Biochemist: How does our starting minibinder sit on its target, a bacterial VOC domain-containing protein?

Target: MAVDLYAGIPVSDYVRALDWYQRLFGSPPAFAAGGTEAVWELGEHRSMAVELRPDHAGHAVHTVVVDDLDTLVARIAARRLEPTTRETCPNGVLKATYHDPDGNEIGFGTPFRP

Starting binder: GYGNPAKVRTEEKEVGFVVESKPGEEVRFALSRDQEYILVRFYDDDMNVVRERIIYAEDLLNQ

Here is the predicted structure of the unmutated complex.
């Protein structure tokens, strides 16, 4: 049975989160509903869903695989966000980590090569 | 973090789930090409896969 996959991001302040995630992703959401959910598409059938859930806000940890981390981080910096950390992992994987206003952790990392 | 929340959606329903990880693990989700299962890979600090899990969409949708 075919499904689409959404990584969930619980937030305490929906309007604040919309502004923050538009800066992170560089676009308005592809879909928004009810003043409580906003969705960004990361690829075919893969998305992130920002959801107003104050009792769970800030506890999500997600990593998105990207091909060109330096370009991505530079584009995000032009939208006035900086990563909380940037690292080169021991196997040469690059990772940049952002924390939203609630403390949710959104990482961008390069693919691991077998 | 405590967990790695996600959800799946069809035209008719949405089902949320959480994948728990151990301290020091990074979790990545991959949807299969036929969209019928989610491959969950757990990575250590060196980005080696230390665990894998398959979550079938049918099992989630039939809860």
């Amino acid at each position: 049975m075919a499904v689409d996959l959404y990584a969930g991001i619980p937030v305490s302040d929906y309007v604040r989160a919309l502004d923050w995630y538009q800066r992170l992703f560089g676009s308005p959401p592809a879909f928004a509903a009810g003043g409580t959910e906003a969705v960004w598409e990361l690829g075919e059938h893969r998305s992130m869903a920002v959801e107003l859930r104050p009792d769970h806000a800030g506890h999500a940890v997600h990593t998105v695989v990207v091909d060109d981390l330096d370009t991505l981080v530079a584009r995000i910096a032009a939208r006035r966000l900086e990563p909380t950390t940037r690292e080169t992992c021991p196997n040469g994987v690059l990772k940049a980590t952002y924390h939203d206003p609630d403390g949710n952790e959104i990482g961008f990392g390069t693919p691991f090569r077998p | 973090g405590y967990g790695n929340p996600a959800k799946v959606r069809t035209e008719e329903k949405e089902v949320g789930f959480v994948v728990e990880s151990k301290p020091g693990e990074e979790v990545r989700f991959a949807l299969s090409r036929d969209q019928e299962y989610i491959l969950v890979r757990f990575y250590d600090d060196d980005m080696n896969v230390v665990r894998e899990r398959i979550i079938y969409a049918e099992d989630l949708l039939n809860q």

Structural biologist: All structures and outcomes here are computed, not measured. The binder's first strand pairs with the target's, its P5, K7 and R9 making backbone hydrogen bonds to target G8, Y6 and D4. Hydrophobic binder side chains gather around target V3 and L5.

Biochemist: Binder G1 grazes target H59. Would you tag G1Y better, worse or a tie?

Structural biologist: Predicted worse, so the start remains our baseline. No reliable pose emerges to explain why.

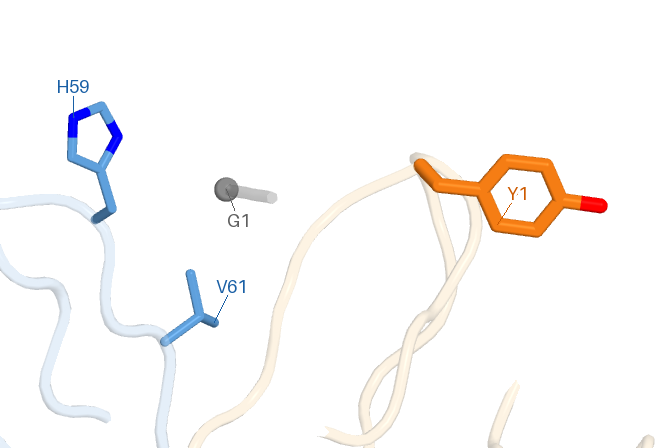
G1Y overlaid on the earlier pose, with the old residue gray, the new one orange, and target H59 and V61 blue. These views use one predicted model apiece and draw its polar contacts as dashes; some don't hold up in repeat predictions, and the text doesn't count them.

Biochemist: Is binding impaired by A30E/D45K? A30 has no stable contact, and D45 brushes target C89 and P90.

Structural biologist: Not at all; it's predicted to be greatly enhanced, and this becomes the baseline. E30 lies near target L5 and R46, and K45 near target E87, C89 and K95. Complementary charges may help, but the contacts are faint and neither mutation is isolated.

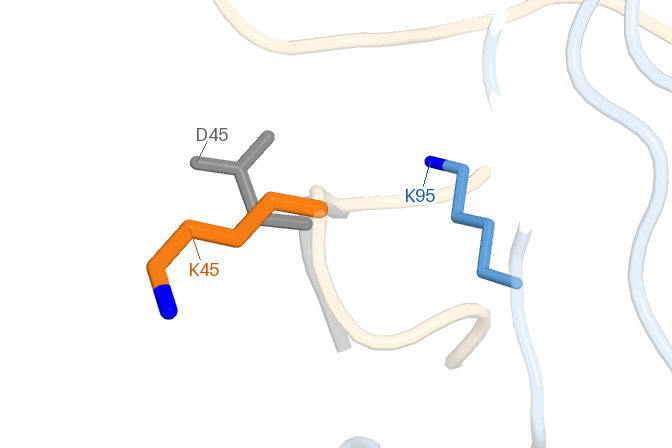
D45K beside target K95, with the old binder overlaid on the new pose.

Biochemist: E26 hydrogen-bonds to target T63 and forms a salt bridge with target K95, while I38 rests against target L5. Is E26I/I38Y worth synthesizing for tighter binding?

Structural biologist: No, it's predicted to bind far worse, with no dependable pose. Isoleucine cannot make those polar contacts, and tyrosine may crowd target L5; either could be responsible.

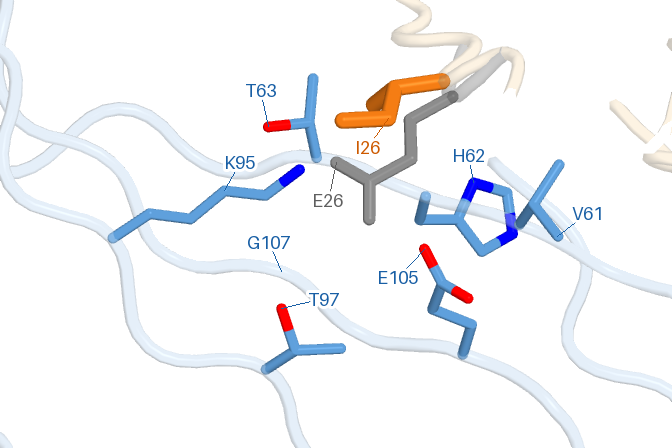
E26I on the earlier pose, near target T63, K95 and E105.

Biochemist: Q35 hydrogen-bonds to target V3 and H45 and touches target A2. Would Q35V mature affinity?

Structural biologist: No, it sharply erodes predicted affinity, and placement becomes uncertain. Valine branches close to the backbone and may suit this loop poorly.

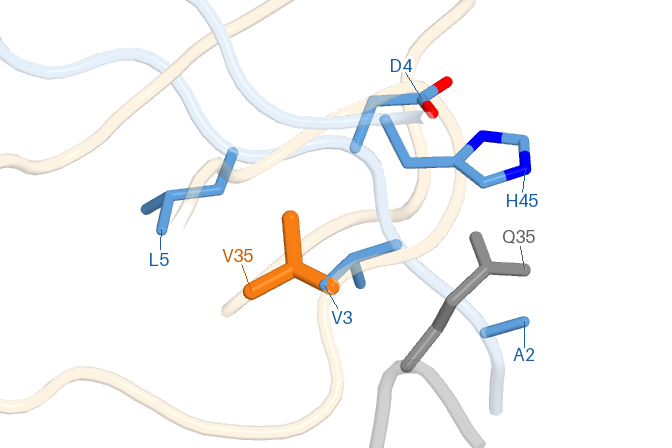
Q35V on the earlier pose, near target A2, V3 and H45.

Biochemist: Is S21T/L31Q/D44E expected to enhance or reduce affinity? L31 lies against target V3, L5 and H45; S21 and D44 skim target V61 and K95, respectively.

Structural biologist: It's expected to reduce it greatly. There is no trustworthy pose, and a polar glutamine in that hydrophobic patch is only one possible cause.

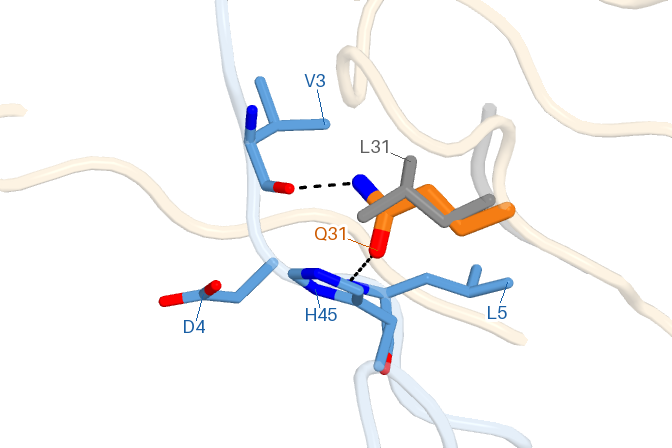
L31Q with target V3, L5 and H45.

Biochemist: L31F/D46E changes that leucine again, along with D46, which contacts target C89, P90 and N91. Does it gain or lose affinity?

Structural biologist: It loses a great deal in the prediction and finds no clear pose. Phenylalanine may be too bulky, or the longer glutamate may disturb its loop.

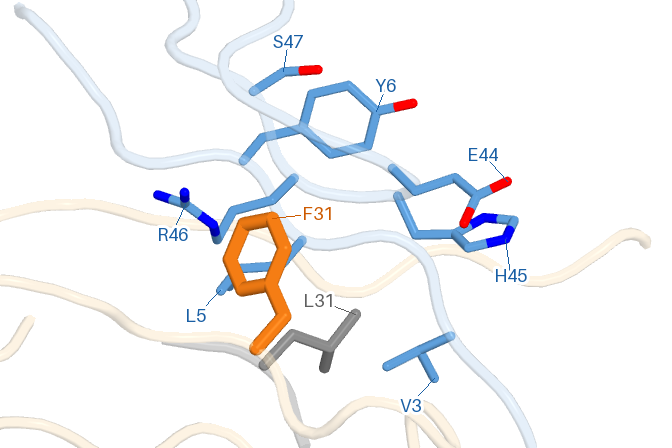
L31F on the earlier pose, near target V3, L5 and H45.

Biochemist: V8 touches target V3. Is V8I better, worse or a tie?

Structural biologist: Predicted better, so it joins the baseline. I8 reaches both V3 and L5 on the target, suggesting that its extra carbon fills out the hydrophobic patch. Meanwhile, binder Q35 gives up some contacts.

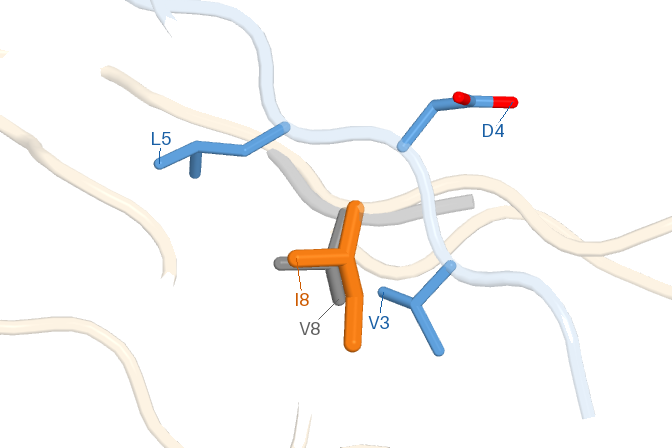
V8I with target V3, D4 and L5.

Biochemist: E30 now just brushes target L5. Does E30Q impair binding?

Structural biologist: Yes, predicted binding is severely impaired, with no settled pose. That faint contact doesn't explain it. Glutamine keeps the size but removes the charge, so attraction to nearby target R46 may matter.

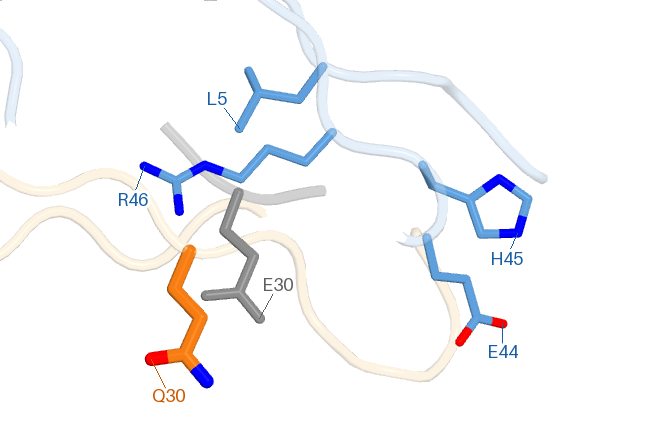
E30Q with target L5 and R46.

Biochemist: K7 forms salt bridges with target E37 and E51. R28 touches target T63 and V65, near the like-charged target R46, and F29 meets target A7 and H62. Is K7R/R28S/F29Y worth making?

Structural biologist: No, it's expected to bind worse. R7 loses the bridge to target E37 and approaches positive target R53, S28 only grazes target T63, and Y29 keeps the old contacts. Poorer charge pairing at position 7 is plausible, though not isolated.

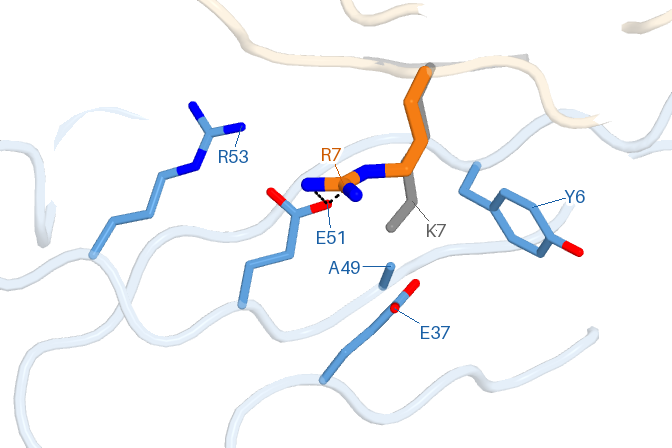
K7R with target Y6, E37, E51 and R53.

Biochemist: K45 lightly contacts target E87, C89 and K95. Would K45W count as affinity-maturing?

Structural biologist: No, modelled affinity falls steeply. W45 hydrogen-bonds to target E87 and K95 and leans on target T97, but binder E26 loses its hydrogen bond to target T63. The large ring may disturb its surroundings despite adding contacts.

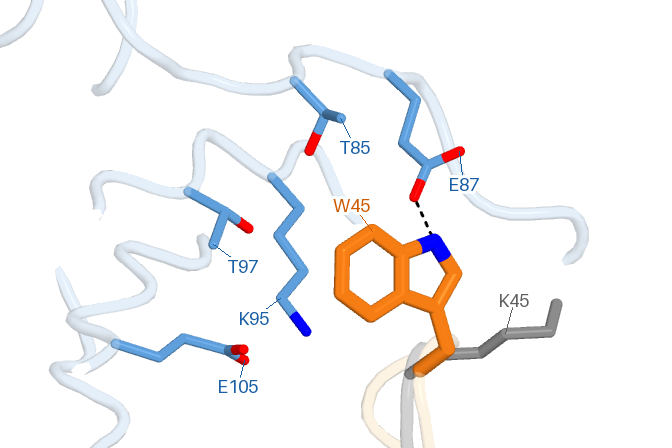
K45W with target E87, K95 and T97.

Biochemist: In this baseline, Q35 retains only a hydrogen bond to the backbone of target V3. Is Q35V enhancing or reducing here?

Structural biologist: It's expected to be strongly reducing, again without a reliable pose. With fewer glutamine contacts to lose, valine itself may be the problem.

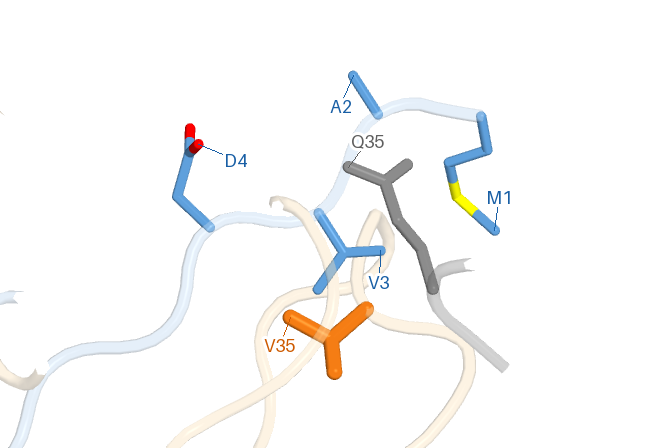
Q35V on the earlier pose, near target M1, A2, V3 and D4.

Biochemist: Does A6E/K45M gain or lose affinity? A6 skims target Y6, A7 and G8, and K45 has those same light contacts.

Structural biologist: It loses heavily in the prediction and cannot be placed with confidence. Glutamate may fit poorly beside the paired strands, or lysine's charge may be missed.

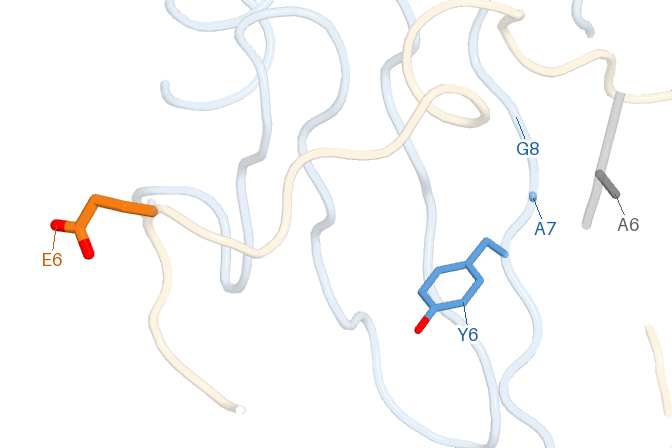
A6E on the earlier pose, near target Y6, A7 and G8.

Biochemist: How would you tag E26S/R28S/Q35P? E26 bonds with target T63 and K95 but sits near negative target E105. R28 touches target T63 and V65 near positive target R46, and Q35 bonds to target V3.

Structural biologist: Predicted better, and all three carry forward. S26 keeps the hydrogen bond to target T63 and touches target V61, S28 grazes target T63, and P35 has no lasting contact. Binder E30 now lies against target R46, and binder E36 bonds to the backbone of target V3. Reduced charge repulsion and a reshaped loop could both contribute.

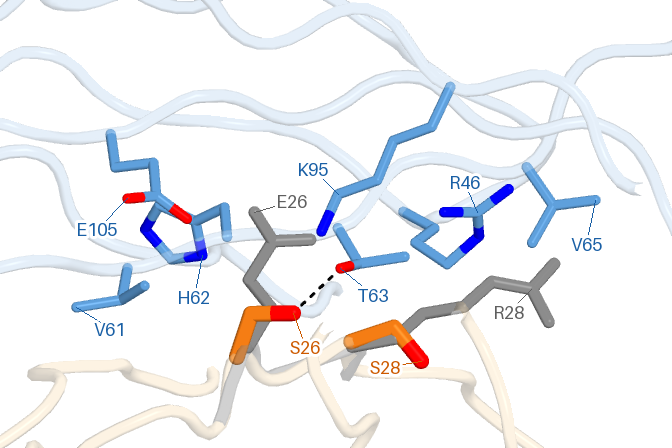
E26S and R28S with target R46, T63, K95 and E105.

Biochemist: K45 makes a backbone hydrogen bond to target K95, and M47 nestles among target T63, V93, K95 and G109. Is binding impaired by K45L/M47E?

Structural biologist: Yes, it's predicted to be. L45 keeps that bond, and E47 adds a hydrogen bond to target T63 and a salt bridge to target K95, but packs less widely. These gains may not repay stripping water from glutamate, and losing lysine could also hurt.

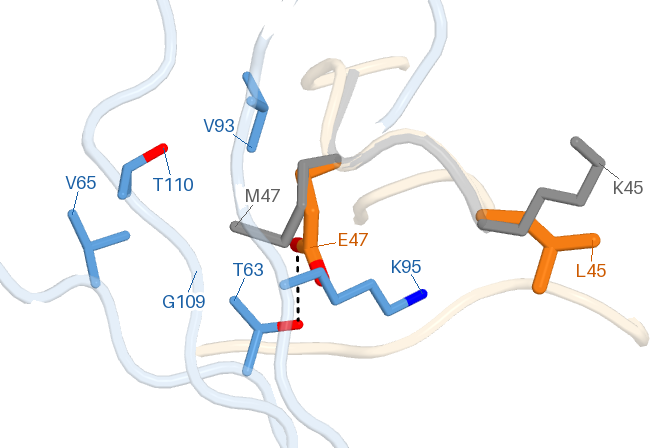
M47E and K45L with target T63, V93, K95 and G109.

Biochemist: S26 contacts target V61 and T63, while E36 holds target V3. Is S26K/E36K worth synthesizing?

Structural biologist: No, weaker binding is predicted. The pose shifts: K26 reaches target H59 and G103, K36 makes no stable contact, and binder K7 loses its bridge to target E51. Giving up the hydrogen bonds to target T63 and V3 may be the cost.

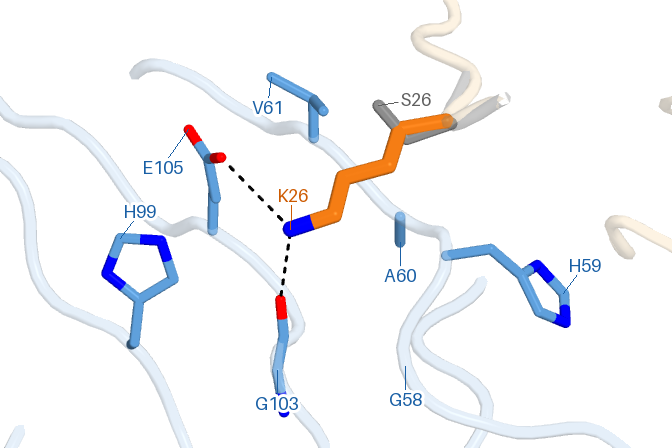
S26K near target H59, V61 and G103, with the old binder overlaid on the new pose.

Biochemist: Would G1S/P5T/I8L mature affinity? G1 brushes target H56 and H59, P5 rests on target G8 and P10, and I8 on target L5.

Structural biologist: No, it erodes computed affinity. S1 has no stable contact, and T5 keeps the backbone bond to target G8 but loses proline's packing. L8 touches target V3 and L5, while binder E30 loses a salt bridge to target R46. The lost packing or bridge could explain it.

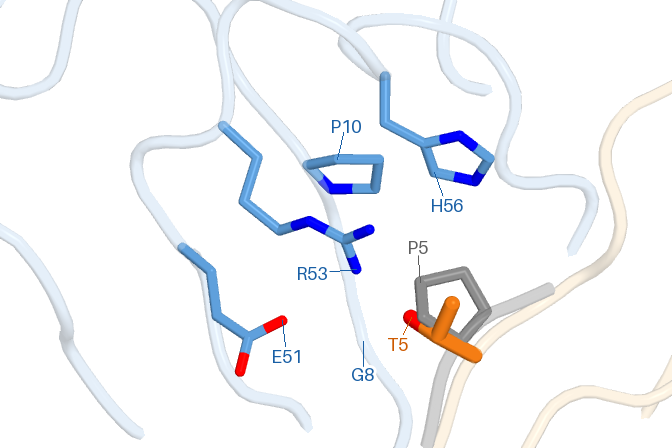
P5T with target G8 and P10.

Biochemist: G3 and S28 only skim target H59 and T63, respectively. Does G3E/S28N gain or lose affinity?

Structural biologist: Neither; predicted affinity is about the same, so the baseline stays. E3 and N28 add hydrogen bonds to those residues, perhaps offset by binder E36 losing its bond to target V3.

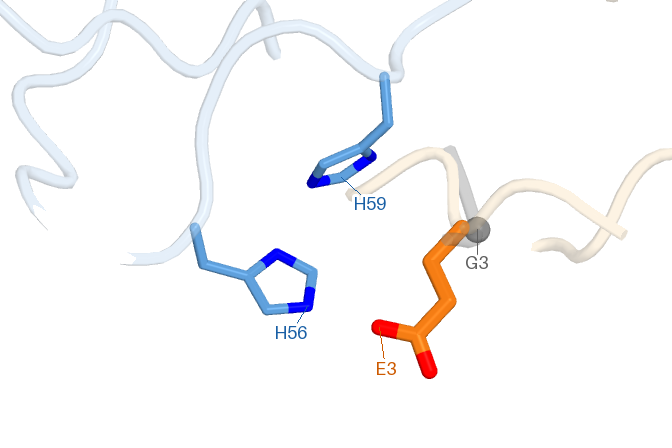
G3E with target H56 and H59.

Biochemist: Which design ranks best overall?

Structural biologist: The one carrying V8I/E26S/R28S/A30E/Q35P/D45K. It's predicted to bind far better than the start, with a confidently modelled interface.

Its sequence: GYGNPAKIRTEEKEVGFVVESKPGESVSFELSRDPEYILVRFYDKDMNVVRERIIYAEDLLNQ

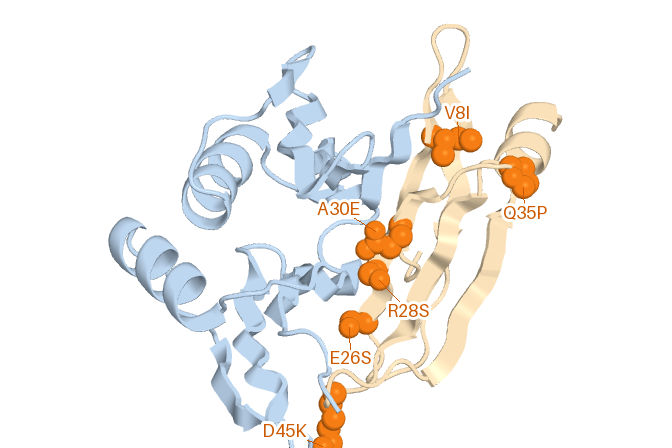
The whole final complex, with the target pale blue, the binder pale orange and side chains differing from the start as orange spheres.

Biochemist: So what does this target want from a binder?

Structural biologist: The predictions favor backbone pairing along two stretches: binder P5, K7 and R9 with target G8, Y6 and D4, and binder V27 with target V61 and T63. They favor hydrophobic cover over target V3 and L5, supplied by binder I8, F29, L31 and I38, with isoleucine preferred to valine at 8. Charges should complement the target: lysine at 7 for target E37 and E51, and glutamate at 30 for target R46.

Less certainly, since these positions change alongside others, they favor serines at binder 26 and 28, proline at 35, glutamate at 36 and methionine at 47. They argue against tyrosine at 1, glutamine at 30, valine at 35 and tryptophan in place of lysine at 45. Extra contacts alone don't ensure better predicted binding, especially when they displace existing ones.